# Side-chain changes in a minibinder against a Limosilactobacillus DUF3168 protein

The site on the DUF3168 domain-containing protein from Limosilactobacillus posed a problem of mixed chemistry. Its β-strands and flanking loops exposed nonpolar side chains among histidines and acidic residues, so a binder had to cover greasy patches while compensating any polar groups it shielded from water.

Target sequence: MTPTSELYNYIFDACEKMGYDTYDHLPLESENAKYPFAVCGEQQQTNTVTTTSINSTIYMTVHVWGSRRQHDDVSKMMANIATLSYDPALRTEHYFFAGKPNLIDNQIMIDDTIANTLLWHGVITMAFYLR

Starting 65-residue minibinder: SERERELERLFEEMQRAEQRLVDAVRENRRRPGSEEAREEYRRAYRAYRAASIAYRRQLRLVRAQ

Binder helix 1 lay mainly across the strands, while helix 2 reached the loops around target L26 and I114. All structures and effects on binding described here came from computation, not from experiment. Each step changed the reference, meaning the best design up to that point, and was compared with it.

Step 1. The changes L21M, V22I, S52N and R56A together left predicted binding about the same. Binder M21 added target W65 to its contacts, I22 added target T61 and H63, and N52 hydrogen-bonded to the backbone of target L26. Alanine at 56, however, gave up a hydrogen bond to target H25 and a salt bridge with target E31. Gains and losses may have cancelled, and the starting design remained the reference.

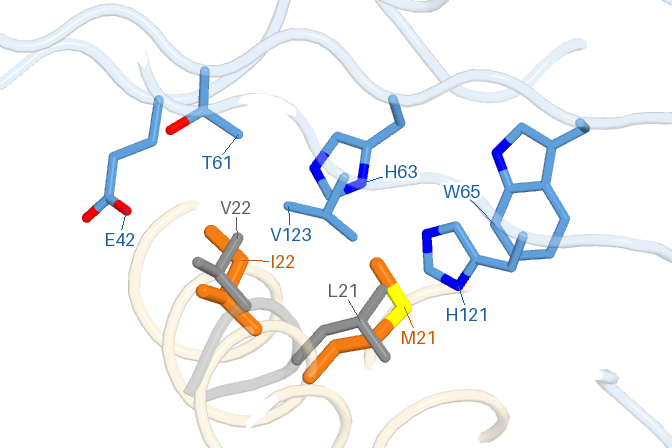
V22I and L21M near target T61, H63, W65, H121 and V123, with old side chains in gray, new ones in orange and target residues in blue. In every panel, a dashed line is a polar contact in that particular model; some don't hold up in repeat predictions, and the text doesn't count them.

Step 2. With M14Y, the design was predicted to bind more tightly. The methionine had rested against target H25, whereas the tyrosine lay against target E42, perhaps offering it a broader surface. Contacts elsewhere also differed, with binder N28 and Y41 now beside target M109 instead of I108, so the benefit may not have been purely local. M14Y was carried forward.

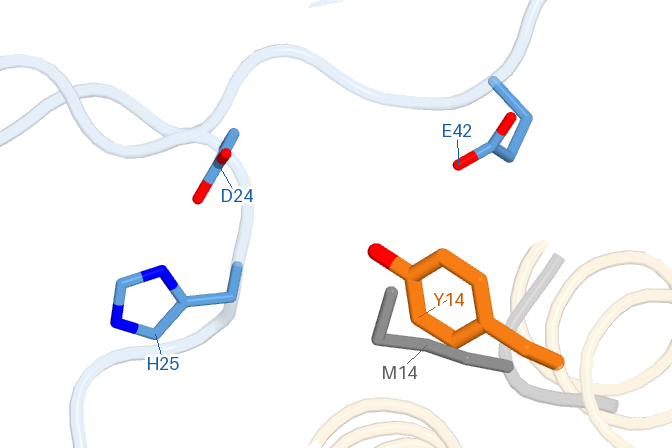
M14Y beside target D24, H25 and E42.

Step 3. N28L with Y41Q was predicted to destabilize the complex greatly. In the reference, both binder residues touched target M109, and Y41 also lay against target D111 and hydrogen-bonded to target H121. The variant could not be placed reliably and was dropped. Loss of a ring that combined packing with hydrogen bonding was a plausible cause, although N28L may have contributed.

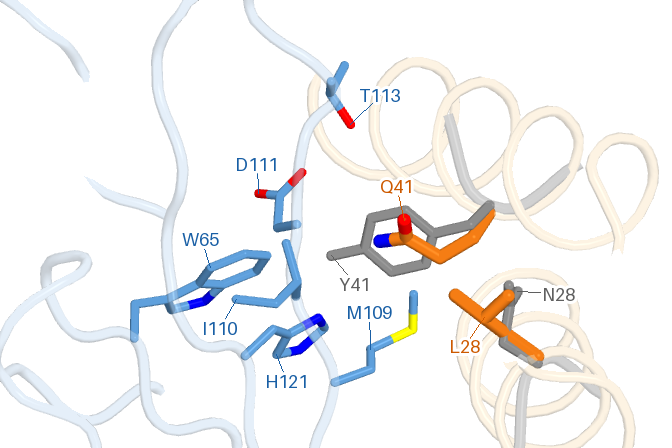
Y41Q and N28L, overlaid on the reference pose, near target M109, D111 and H121.

Step 4. The predicted effect of E18F with V25I was strongly negative. Binder E18 had hydrogen-bonded to target H63 and the backbone of target E42, while V25 sat against target M109 and V123. No dependable binding mode emerged. Phenylalanine could not have supplied those hydrogen bonds, and isoleucine may have crowded its patch, but the effects were not separable. Neither change was kept.

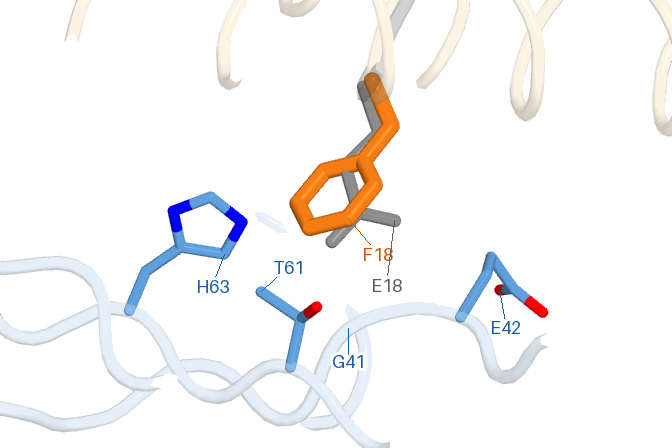
E18F, overlaid on the reference pose, near target G41, E42 and H63.

Step 5. A variant carrying L21N and Y45H was predicted to bind more weakly. Where leucine had packed against target H121, asparagine only grazed it. Histidine at 45 kept target W65 and T113 and hydrogen-bonded to target D111, but lost target L26. New hydrogen bonds, including those from binder Y14 and S52 to the target L26 backbone, apparently did not repay the lost nonpolar contact. The reference stood.

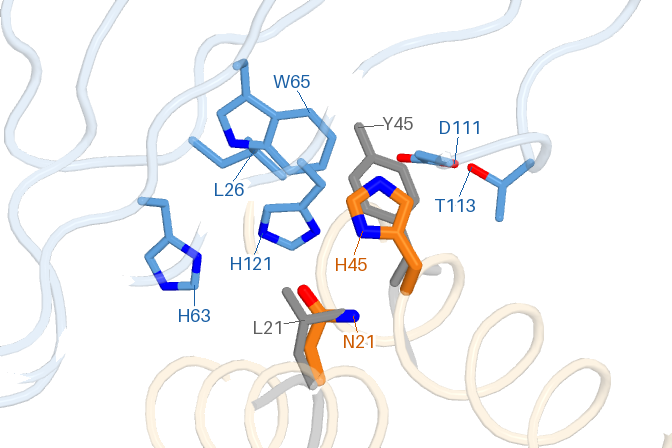
Y45H and L21N among target L26, W65, D111 and H121.

Step 6. R29K and R56K together were predicted to destabilize the complex severely. Binder R29 had leaned on target Q107, and R56 had packed against and hydrogen-bonded to target H25. The variant's position on the target was uncertain, and it was set aside. The contacts did not explain so large an effect, since both changes preserved charge and R56 had been replaced without net cost in step 1.

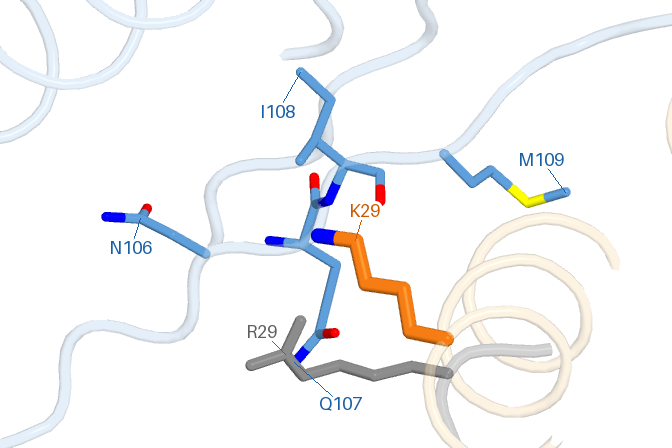
R29K, overlaid on the reference pose, near target N106, Q107 and M109.

Step 7. For L21F with R26K, the predicted effect was large and negative. Binder L21 had contacted target H121, and R26 had formed a salt bridge with target D105. A rigid phenyl ring may not have fitted where flexible methionine had, or lysine may have reached the acid less well. Without a trustworthy model of the complex, both ideas remained inferences. The pair was discarded.

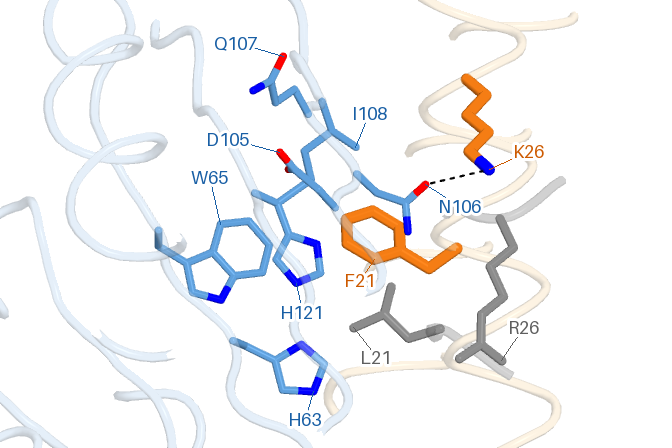
L21F and R26K near target H63, W65, D105 and H121.

Step 8. E18D with Q19R was predicted to stabilize the complex. The shorter aspartate retained the hydrogen bonds to target H63 and the E42 backbone, without glutamate's close approach to the like charge of target E42. Arginine at 19 preserved a hydrogen bond to target Q44 and added a salt bridge with target E42. Less repulsion and more attraction at the same acid probably acted together. Both changes entered the reference.

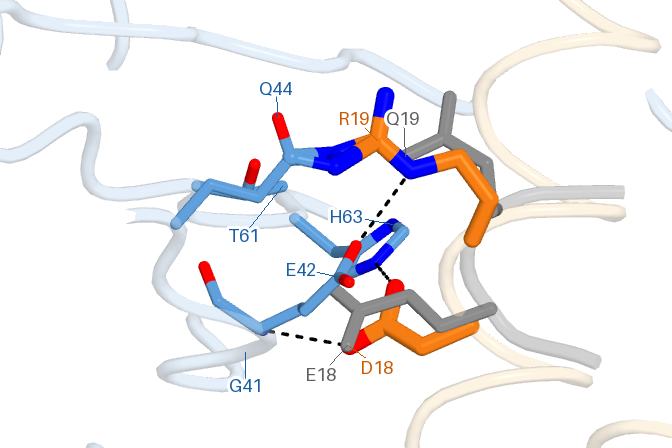
E18D and Q19R beside target E42, Q44 and H63.

Step 9. The R38G variant was predicted to bind more weakly. The arginine had hydrogen-bonded to the backbone of target I110 and paired with target D112, whereas glycine made no persistent contact. The loss of this hold on the acidic loop was the likely cause, possibly compounded by glycine's poor helix propensity. Binder R38 was retained.

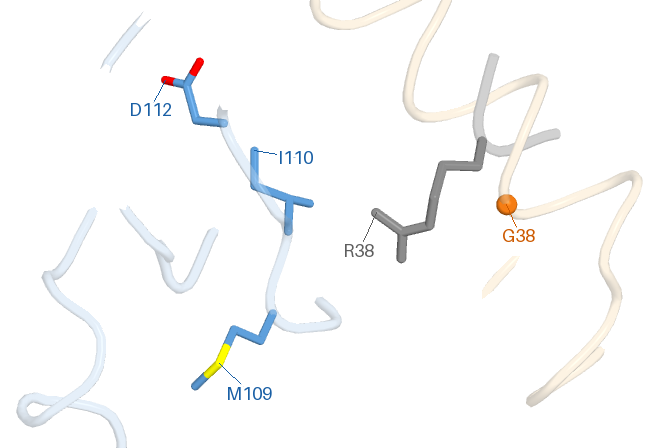
R38G near target M109, I110 and D112.

Step 10. Combining R19N, V25I, E36R and Y41M had a strongly negative predicted effect. The changes removed the charge that paired with target E42, enlarged the side chain facing target M109 and V123, and removed the hydroxyl available to target H121. Binder E36 had made no lasting contact. No reliable arrangement was found, and the loss could not be assigned to any one change. None was adopted.

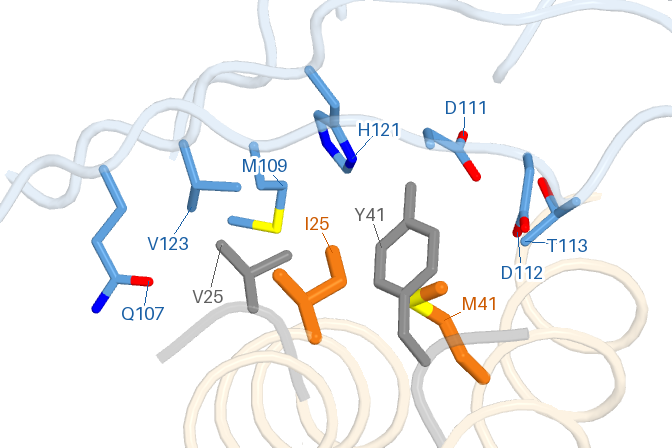
V25I and Y41M among target M109, D111, H121 and V123.

Step 11. With Y14Q and R26Y, the design was predicted to bind about as tightly as the reference. Binder Y14 had by then only brushed the target, while glutamine hydrogen-bonded to the target D24 backbone and touched target H25. Tyrosine at 26 exchanged the salt bridge with target D105 for packing and kept the hydrogen bond to target T125. These trades seemed to balance, and the reference was unchanged.

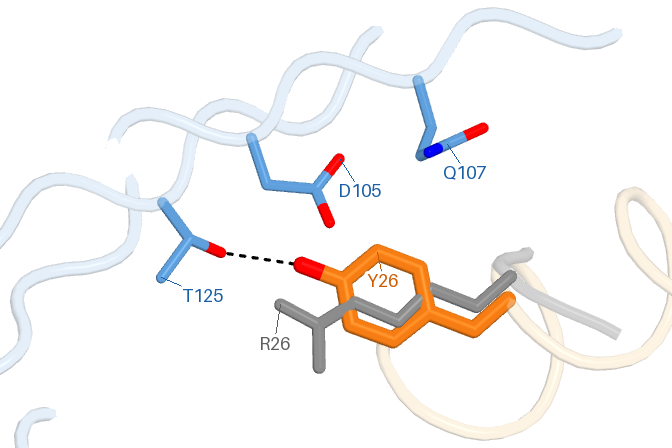
R26Y beside target D105, Q107 and T125.

Step 12. The predicted effect of R29K, Y45V, S52V and R60E was positive. Lysine at 29 stayed against target Q107 and added a salt bridge with target D105 and a hydrogen bond to the target N106 backbone. Valine at 45 left target L26 and W65 and lay against D111 and T113. Binder R49 gained a salt bridge with target D111 and a hydrogen bond to target T113, perhaps using space the tyrosine had vacated. Valine at 52 packed against target L26 in place of serine's backbone hydrogen bond, and position 60 stayed out of contact. All four changes were carried forward, their individual contributions unresolved.

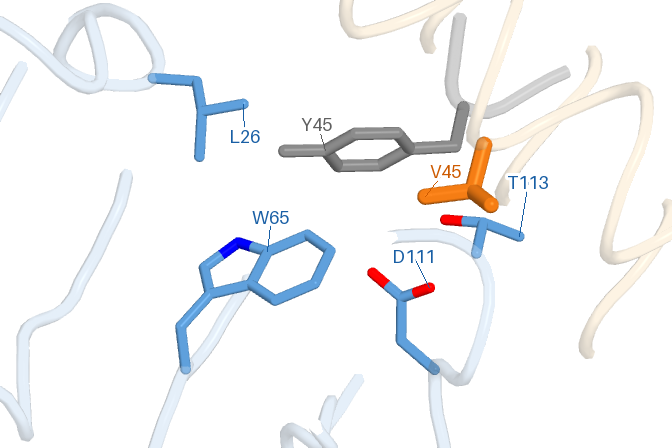
Y45V among target L26, W65, D111 and T113.

Step 13. R56V was predicted to be roughly neutral. Valine maintained contact with target H25 and L28 but lost arginine's hydrogen bond to H25 and salt bridge with target E31. Those polar interactions therefore seemed to add little, possibly because water competed for them. The reference kept R56.

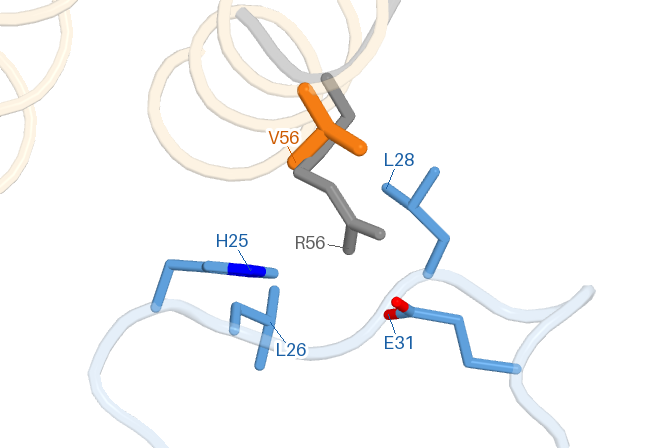
R56V near target H25, L28 and E31.

Step 14. Y14F, R26H, K29R and R46I were together predicted to destabilize the complex. Binder positions 14 and 46 still touched target H25 and T113, respectively, and R29 kept lysine's interactions while adding a hydrogen bond to target Q107. Histidine at 26 hydrogen-bonded to target D105 but lost both the salt bridge and the bond to target T125. That was the most visible loss, though not an isolated cause. The variant was not kept.

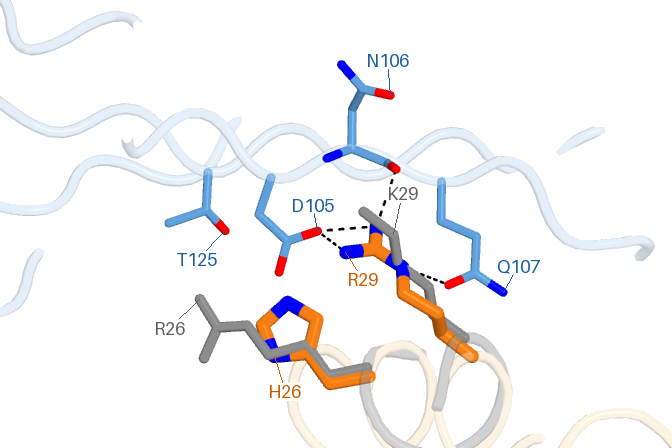
K29R and R26H beside target D105, N106, Q107 and T125.

Step 15. With Y41Q and V45N, the design was predicted to bind far more weakly. Binder Y41 had covered target M109 and D111 and hydrogen-bonded to target H121, while V45 had touched target D111 and T113. The variant had no well-defined placement and was rejected. Polar amides presumably made poor substitutes for this stretch of aromatic and aliphatic surface.

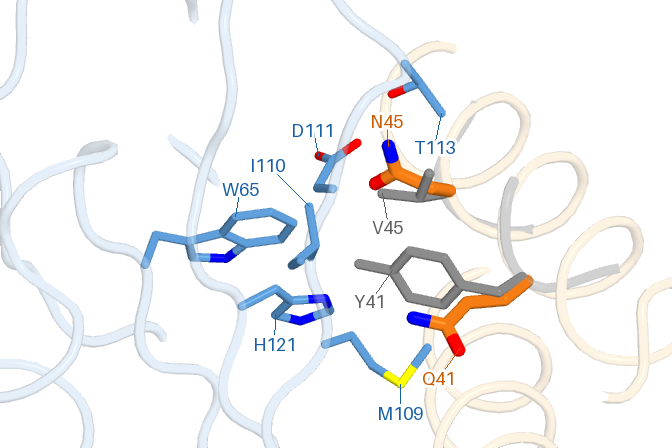
Y41Q and V45N, overlaid on the reference pose, near target M109, D111, T113 and H121.

Step 16. V22N with Y41E had a large negative predicted effect. Binder V22 had rested on target V123, an unpromising partner for an amide, and glutamate at 41 would have put a negative charge where the ring had met target D111. Either mismatch could have mattered, but the complex was too uncertain to show which. The reference was retained.

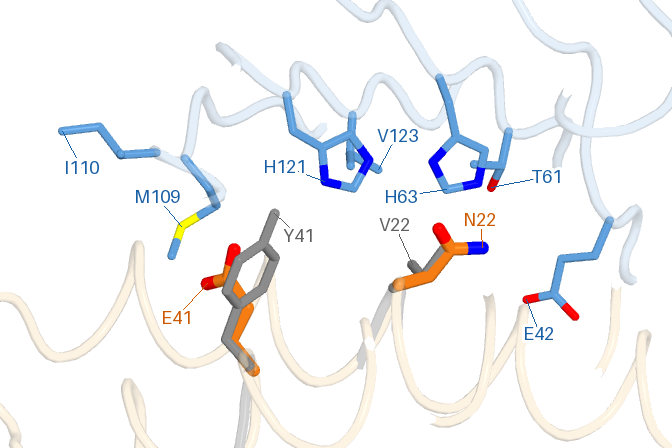
Y41E and V22N, overlaid on the reference pose, near target M109, H121 and V123.

Step 17. Y41L with R56S was predicted to destabilize the complex greatly. No credible docking resulted, and the pair was dropped. Because alanine and valine had been tolerated at 56, against target H25 and L28, suspicion fell mainly on position 41. Leucine was nonpolar but offered neither a flat ring to target M109 nor a hydroxyl to target H121. A cost from serine could not be excluded.

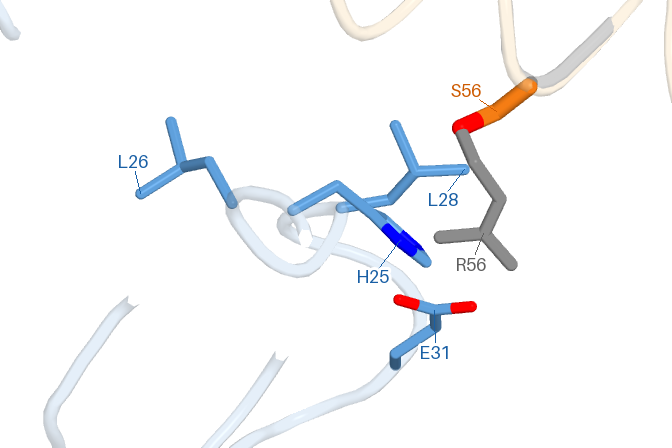
R56S, overlaid on the reference pose, near target H25, L28 and E31.

The best design was the one from step 12, which was predicted to bind far more tightly than the start. It carried M14Y, E18D, Q19R, R29K, Y45V, S52V and R60E, and its interface was modelled with confidence.

Final sequence: SERERELERLFEEYQRADRRLVDAVRENKRRPGSEEAREEYRRAVRAYRAAVIAYRRQLELVRAQ

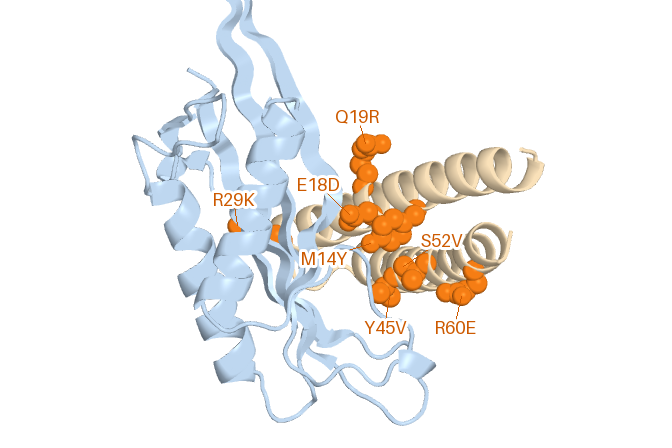
The final complex, with the target in pale blue, the binder in pale orange and side chains that differ from the start as orange spheres.

Overall, the predictions favored a compact nonpolar center, with binder L21, V22 and V25 over target H121, V123 and M109. Beside it they favored tyrosine at 41, hydrogen-bonded to target H121, and a short acid at 18, bonded to target H63 and the E42 backbone. Every variant lacking Y41 fared far worse, as did those with phenylalanine at 18 or 21 or isoleucine at 25. Asparagine at 21 or 22 was also disfavored, although all of these substitutions came with other changes.

Around that center, the predictions favored basic side chains facing the target's acids: binder R19 at target E42, R26 and K29 at target D105, R38 at target D112, and R49 at target D111. Of these, only R38 was tested alone, and replacing it with glycine weakened predicted binding. Valines at 45 and 52 suited the flanking loops in combination, tyrosine outperformed methionine at 14, and position 56 did not need its charge. The favored binder thus had modest aliphatic side chains and a hydrogen-bonding tyrosine over the strands, with positive charges toward the acidic rim.